# Substitutions in a minibinder against a YwqK family antitoxin

The target was a toxin-antitoxin system YwqK family antitoxin from Flavobacteriales, possibly a single domain of it.

Target sequence: MKRLLPVFMILVACGSNEQEVIKENKAEEITVQQQNHSNDDVRMEFADGSPKLVGKMVNGQRSGIWTSYHSNGNKASENEYINGLLNGKTVSYYVDGTIRYIGYYTNNEKDGVWQFFNSDGTEAQTENFSE

Starting 83-residue binder: MTQEELEALWDFLEEIDEEAQRQGRMDDETFERMFRQFQRENPEISSRQEPDLDIINEKVLRLGGLLDMDVRLSILEDVFRSQ

Predicted starting complex, target first:
């Protein structure tokens, strides 16, 4: 029984059941197994050792840029955090490495100009959450 | 929250993000349909974990369904902290 619990203020839950659990458990087992949280650095890895999620914790809270990866090694997201809250630039990527969206958050709320893209690289829409 | 409830919630968040990835962004109508379906499939969560569901619903809507793995983990962290 392996659960990724919030004991470390990052939910690295230990999944614990059946076949759907096996998929979630495998990811979270990798996370727990690779959680080498010395000096506030966080690194989760896929089974082959490649990075899955990388970032920093300060006083138990996410801080700075957190980068996630697709299993093929391409970046999946880059999210800025301040004191555990999404705050700053966010970029998301499709599996093939093309941009899915670019935007900004202020304290977990969308802020400023957001650009969304179709998977073929064409711009799908632009939204402005300023004001 | 039971292990089964946690797994159902994780699966739901993953489905939300997968739909948002297919469309580039999830609209509110699509989210509401998926959320209602989740509630029907998991009535025990809806009746016992209402405050946790409110937190999740509010955060998912604020993020427009854009729930990469990092964001899904952070949502679950919030749920555990609220207990």
């Amino acid at each position: 029984m392996k659960r990724l619990l919030p004991v470390f203020m990052i939910l690295v839950a230990c999944g614990s059941n059946e076949q759907e659990v096996i998929k979630e458990n495998k990811a979270e087992e990798i996370t727990v197994q690779q959680q080498n949280h010395s000096n506030d650095d966080v690194r989760m890895e896929f089974a082959d050792g490649s990075p899955k999620l990388v970032g920093k914790m300060v006083n138990g809270q996410r801080s700075g840029i957190w980068t996630s990866y697709h299993s093929n090694g391409n970046k999946a997201s880059e999210n800025e955090y301040i004191n555990g809250l999404l705050n700053g630039k966010t970029v998301s990527y499709y599996v093939d490495g093309t941009i899915r969206y670019i935007g900004y958050y202020t304290n977990n709320e969308k802020d400023g100009v957001w650009q969304f893209f179709n998977s073929d690289g064409t711009e799908a829409q632009t939204e402005n959450f300023s004001e | 929250m039971t292990q089964e409830e946690l797994e159902a919630l994780w699966d739901f968040l993953e489905e939300i993000d997968e739909e948002a990835q297919r469309q580039g962004r999830m609209d509110d109508e699509t989210f509401e349909r998926m959320f209602r379906q989740f509630q029907r499939e998991n009535p025990e969560i809806s009746s016992r974990q209402e405050p946790d569901l409110d937190i999740i619903n509010e955060k998912v809507l604020r993020l427009g369904g854009l729930l990469d793995m990092d964001v899904r983990l952070s949502i679950l962290e919030d749920v555990f902290r609220s207990q």

The site consisted of target strands and adjoining loops. At its center, binder L66 lay against target Y101, W114 and F116, while binder D68 and D70 hydrogen-bonded to target N79. Binder D17, R25 and R62 formed salt bridges with target R100, E127 and E109, respectively, and binder D70 and E77 paired with the target's own R62.

All structures and binding outcomes here were computed, not measured. Each mutant was made from, and compared with, the best design up to that point, called the parent. Substitutions always refer to the binder.

## Mutant 1: R25N, R62I, L76R

With R25N, R62I and L76R, the binder was predicted to bind far more loosely. Loop residue R25 and helix 4 residue R62 had paired with target E127 and E109, which neutral replacements cannot do. L76, in helix 5, had made no lasting contact. No reliable complex emerged, so lost charge pairing was only a possible cause. The starting design remained the parent.

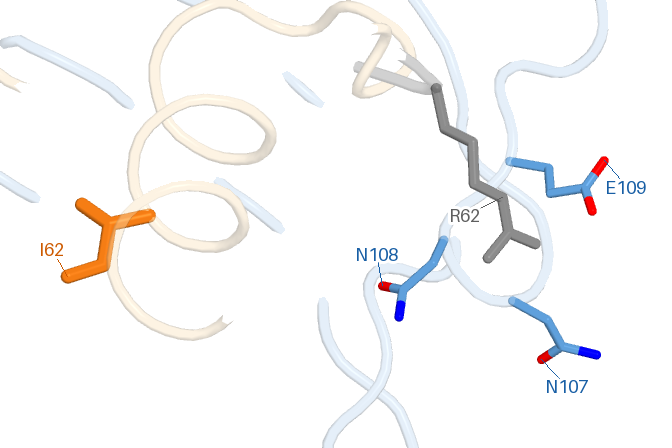
R62I near target N107, N108 and E109, with the mutant overlaid on the parent's pose (old side chain gray, new orange, target residues blue). Here and below, any dashes link polar atoms that lie close in one sampled model; a bond that most other predictions lack is treated as absent in the text.

## Mutant 2: A20G, L66M, S74W

Where A20G, L66M and S74W were made, predicted affinity climbed. In helix 5, S74 had only grazed target R62 and Y81. The much larger tryptophan lay against both, reached target L86 and N108, and hydrogen-bonded to the backbone of target G84. M66 kept leucine's aromatic partners, and position 20 in helix 1 stayed out of contact. The pose shifted, and binder Q21 left target R100. Surface buried by W74 plausibly helped, although no substitution was isolated. This mutant became the parent.

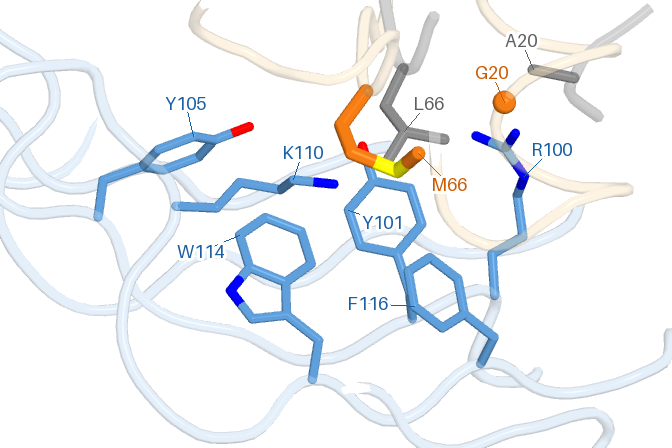
L66M and A20G, with target R100, Y101, W114 and F116.

## Mutant 3: R62E, M69L, L73F

After R62E, M69L and L73F, the modelled hold on the target was far weaker than the parent's. Binder R62 had only skimmed the target loop from N107 to K110. In helix 5, M69 had rested on target K52 and S68, and L73 on target M44. Branched leucine or bulky phenylalanine may have fitted poorly there, but the mutant could not be placed reliably, and it was discarded.

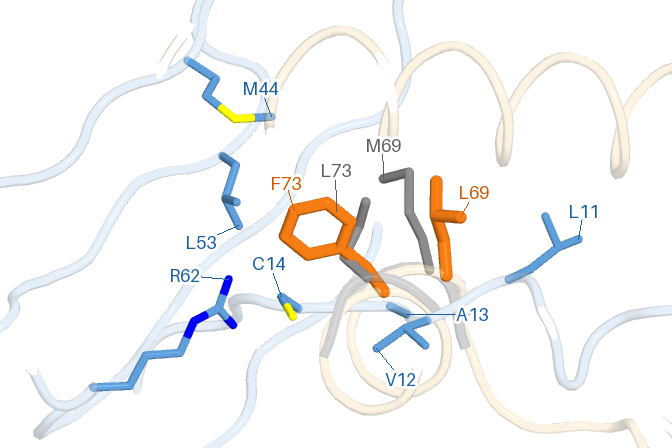
L73F and M69L, with target M44, L53 and R62.

## Mutant 4: D68Y

D68Y alone gave far looser predicted binding. D68, in the loop before helix 5, had sat against target S77 and hydrogen-bonded to target N79. No dependable pose was found for the mutant. A tyrosine ring was probably too large for this polar spot, and the parent was retained.

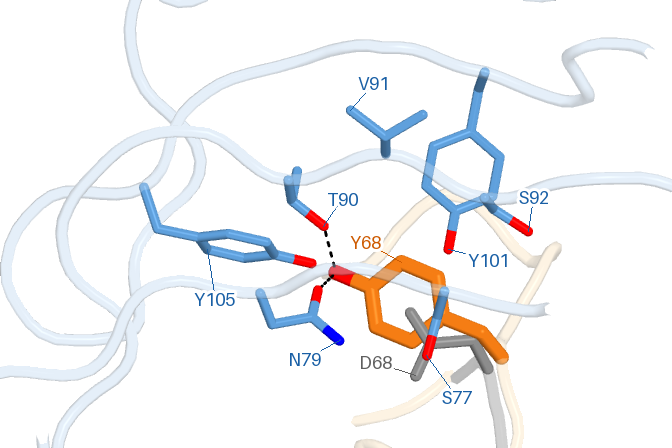
D68Y among target S77, N79, T90, S92 and Y101.

## Mutant 5: D17K, R22N, R62I

When D17K, R22N and R62I were combined, computed affinity fell sharply. In helix 1, D17K put a positive charge where aspartate had paired with target R100, a likely source of repulsion. Binder R22 had only brushed target Q125, and binder R62 was similarly peripheral. Without a credible complex, the effects could not be separated. None was kept.

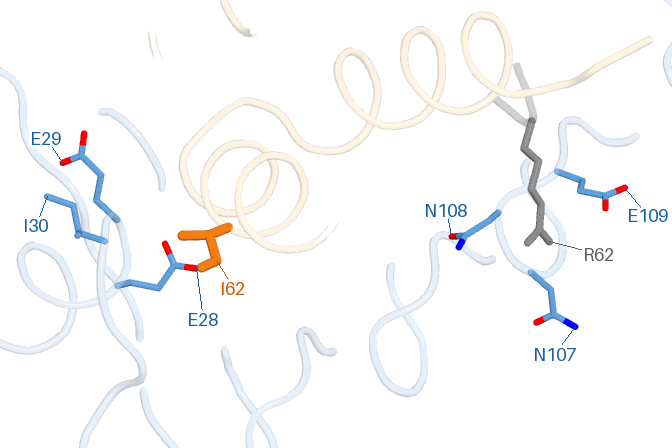
R62I near target N107, N108 and E109, with the mutant overlaid on the parent's pose.

## Mutant 6: D68N

After D68N, the binder was predicted to hold the target more tightly than the parent did. Asparagine retained the contacts with target S77 and N79, reached target S92, and added hydrogen bonds to target T90 and Y101. As the pose shifted, binder Q21 regained target R100, binder L63 bonded through its backbone to target Y105, and binder M69 met target A76.

Asparagine is close to aspartate in size, but it is uncharged and its side chain can donate as well as accept hydrogen bonds. Taken with D68Y, this suggested a pocket suited to a small, neutral, polar group. D68N was carried forward.

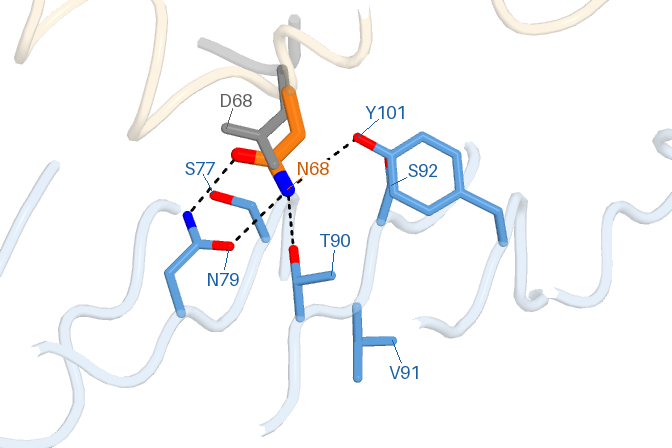
D68N with target S77, N79, T90, S92 and Y101.

## Mutant 7: M26I, D54E, F80Q

With M26I, D54E and F80Q, predicted binding was much like the parent's. Loop residue 26 lost a glancing contact with target K110, and position 54 in helix 4 remained unengaged. In helix 5, F80 had touched target F8, whereas glutamine touched target V7. The pose shifted and binder R25 left target F129. These peripheral contacts appeared to matter little, and the parent stood.

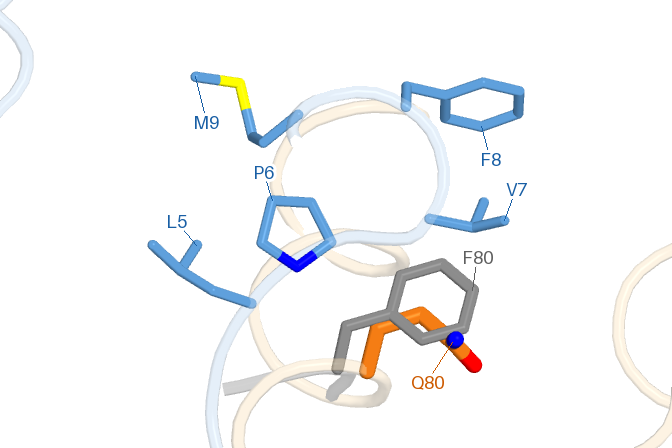
F80Q beside target V7 and F8.

## Mutant 8: Q21H, R25L, R62E

Where Q21H, R25L and R62E were made, modelled affinity was preserved. In helix 1, histidine reproduced glutamine's hydrogen bonds to target Y94 and the backbone of target R100 and F117, though the bond to target Q125 lapsed. L25 gave up the salt bridge with target E127 but lay against target K110 and F129. E62 leaned on target N108, as arginine had. Neither binder arginine was therefore indispensable in this combination. The parent was unchanged.

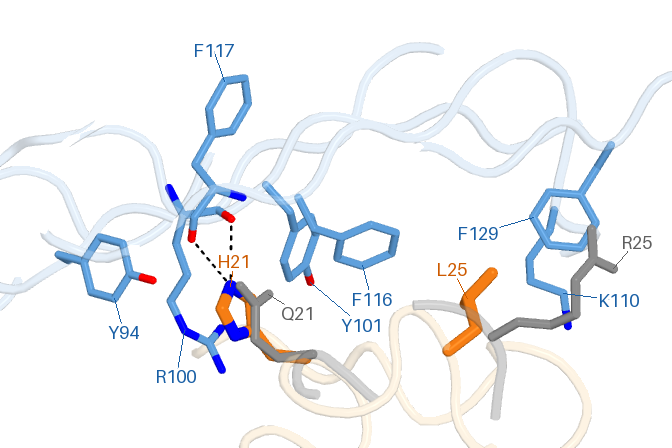
Q21H and R25L, with target Y94, R100, K110, F117 and F129.

## Mutant 9: D11E, G24A, R62E

After D11E, G24A and R62E, the predicted grip was far looser. Position 11 in helix 1 made no contact in either form. Loop residue G24 had lain just within reach of target F116, Q125, E127 and F129, but A24 made no stable contact, and neither did E62. The pose shifted, bringing binder W10 onto target M44 and K52 but breaking the bonds of binder D17 and Q21 to target R100 and of Q21 to target Y94.

Because R62E had been tolerated in mutant 8, suspicion fell on G24A, whose methyl group might crowd the target or restrict the loop. This was not tested alone, and the mutant was dropped.

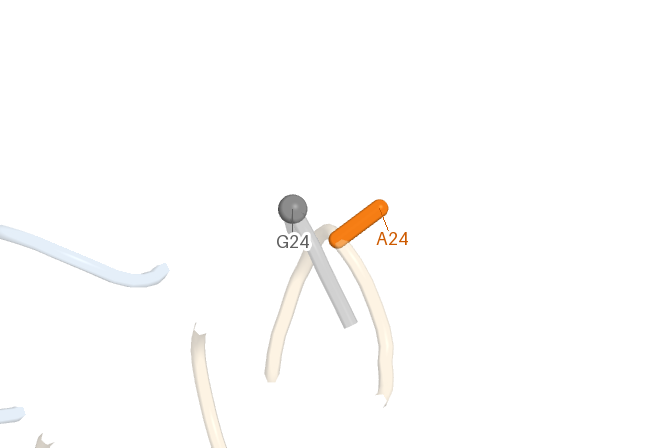
G24A, with the parent overlaid on the new pose and no target residue close enough to be drawn.

## Mutant 10: D54E

D54E by itself left predicted binding about the same. The longer acidic side chain, like the original, had no regular partner on the target. A shift in pose let binder R62 pair with target E109, without evident benefit. D54 was retained.

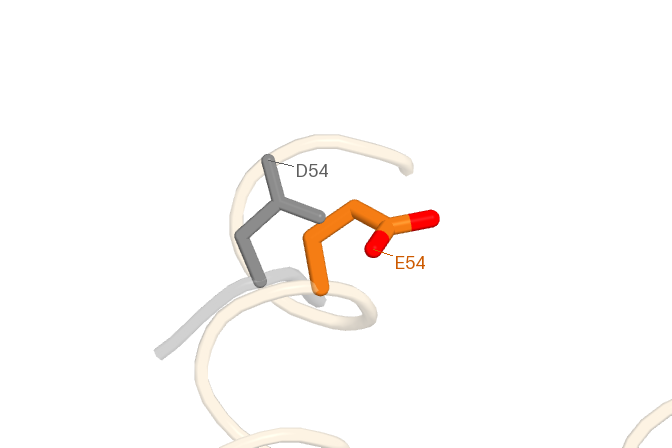
D54E, with no target residue close enough to be drawn.

## Mutant 11: R62Y, G64L, L67F

With R62Y, G64L and L67F in place, computed affinity dropped steeply. Binder R62 had rested on target N108, while loop residues G64 and L67 had lightly touched target K110 and Y101, respectively. Added bulk or the loss of glycine's flexibility may have distorted the loop carrying binder M66 and N68. No trustworthy pose was available to check this, and the mutant was set aside.

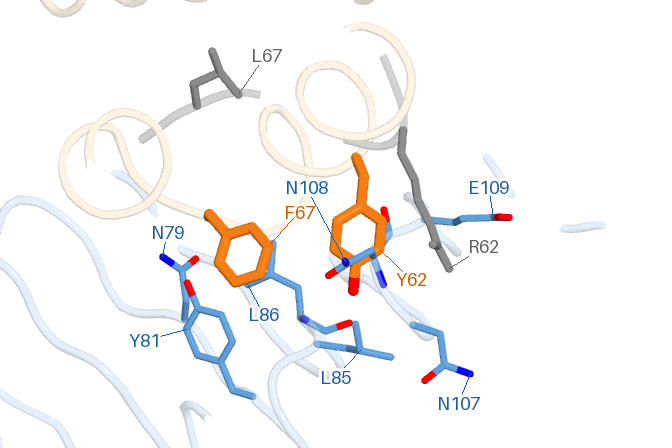
R62Y and L67F near target N79, Y81, L86 and N108, with the mutant overlaid on the parent's pose.

## Mutant 12: Q3R, E14Y, L73E

After Q3R, E14Y and L73E, the binder was expected to hold the target far more loosely. In helix 1, Q3 had only grazed target L5, and E14 had been free of contacts. L73 had lain against target L53, so glutamate would put a charge on a hydrophobic contact. That was a plausible cause, but the mutant's placement was uncertain. The parent was kept.

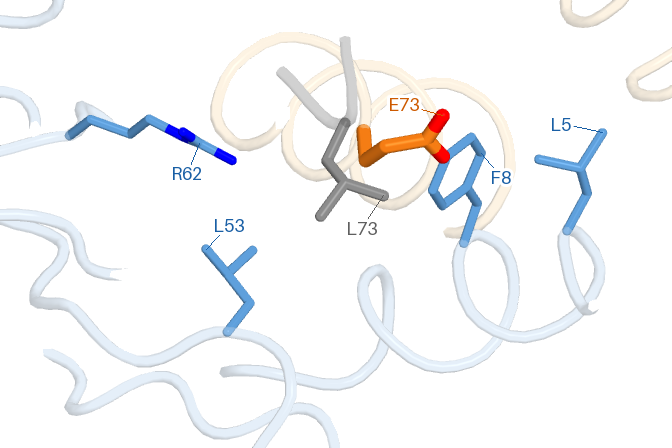
L73E near target L53 and R62, with the mutant overlaid on the parent's pose.

## Mutant 13: E7Q, R25N, D70N

E7Q, R25N and D70N together gave looser predicted binding. Position 7 in helix 1 lost a marginal contact with target K2, and N25 traded the salt bridge with target E127 for a hydrogen bond to target K110. In helix 5, N70 formed hydrogen bonds with target R62, S77 and Y81, but lost aspartate's salt bridge with target R62 and its hydrogen bond to target N79. The pose also shifted.

Since R25L had been tolerated, D70N was the likelier cause. Unlike position 68, position 70 faced an arginine and appeared to benefit from its charge. The mutant was not adopted.

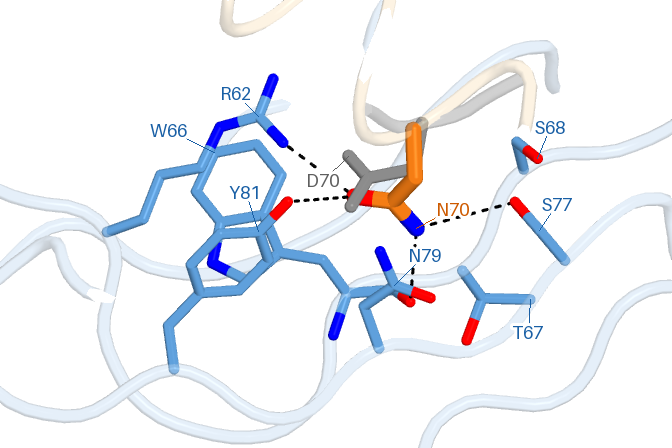
D70N among target R62, W66, S77, N79 and Y81.

## Mutant 14: E14K, R72N, F80I

Where E14K, R72N and F80I were made, predicted affinity slipped. Positions 14 and 72, in helices 1 and 5, engaged the target neither before nor after. I80 lost the contact with target F8, but so had Q80 in mutant 7, without penalty. The binder took a different pose, which these local contacts did not explain. The parent stayed.

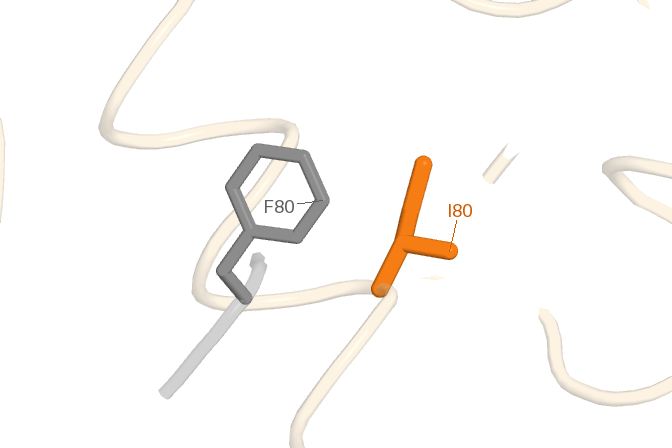
F80I, with the parent overlaid on the new pose and no target residue close enough to be drawn.

## Mutant 15: I45Q, N57R, F80Q

After I45Q, N57R and F80Q, the modelled hold was tighter than the parent's. None of the new side chains, in helices 3, 4 and 5, made lasting contact with the target. Elsewhere, binder D17 gained a hydrogen bond to target Y101, binder R62 paired with target E109, and binder R25 left target F129. The benefit was presumably indirect and could not be assigned to one substitution. This mutant became the parent.

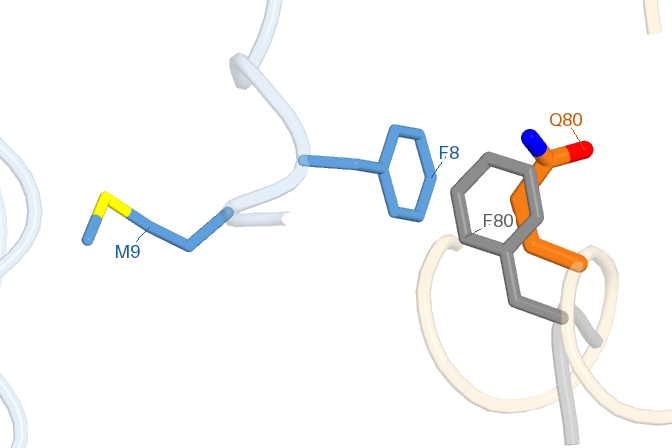
F80Q near target F8 and M9.

## Mutant 16: L61I

With L61I, the binder was predicted to bind more loosely. Neither isomer engaged the target from this helix 4 position. Binder G24 gained a backbone hydrogen bond to target K110, but binder D17 lost its bond to target Y101, and binder N68 its bond to the backbone of target V91. Isoleucine's β-branch, less favorable in helices, may have disturbed the binder's own packing. L61 was retained.

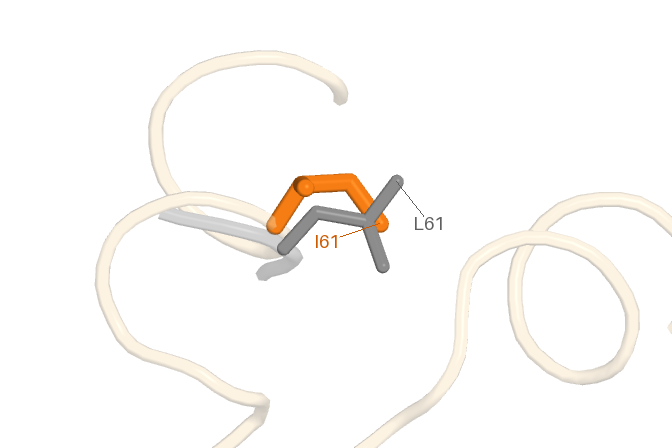
L61I, with no target residue close enough to be drawn.

## The resulting design

The best design overall was mutant 15, carrying A20G, I45Q, N57R, L66M, D68N, S74W and F80Q. It was predicted to bind far better than the starting design, with a confidently modelled interface.

Final sequence: MTQEELEALWDFLEEIDEEGQRQGRMDDETFERMFRQFQRENPEQSSRQEPDLDIIREKVLRLGGMLNMDVRLWILEDVQRSQ

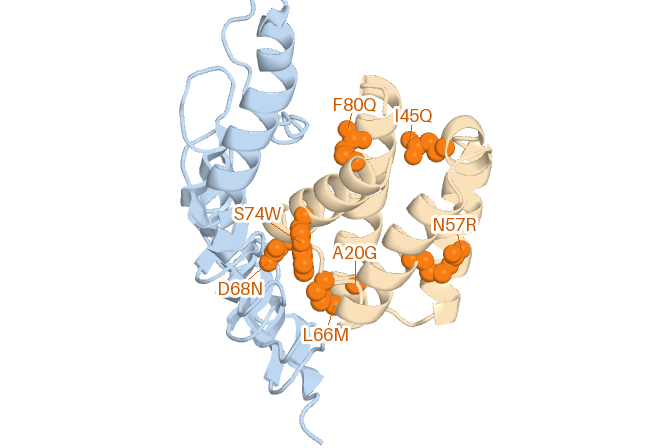
The final complex, with the target pale blue, the binder pale orange and side chains that differ from the start as orange spheres.

## What the target wants from a binder

The predictions favored an interface centered on binder positions 63 to 74. Aliphatic side chains suited position 63 against target L86 and Y105, position 66 against target Y101, W114 and F116, and position 73 against target M44 and L53. Methionine at 69 covered target K52, S68 and A76, and a large aromatic at 74 covered target R62, Y81 and L86. The clearest preference was for a small neutral amide at 68, bonding to target N79 and T90.

Around this core, the models favored acids at binder positions 17, facing target R100, and 70, facing target R62 alongside binder E77. Glutamine or histidine at 21 supplied hydrogen bonds to target Y94 and nearby backbone. The binder's arginines at 25 and 62 were replaceable in one combination, although every other mutant that changed them fared worse.

Single substitutions argued against tyrosine at 68 and isoleucine at 61. Less certainly, because they came only in combinations, the predictions disfavored reversing the charge at 17, neutralizing 70, placing an acid or an aromatic at 73, and enlarging the loop glycines at 24 and 64.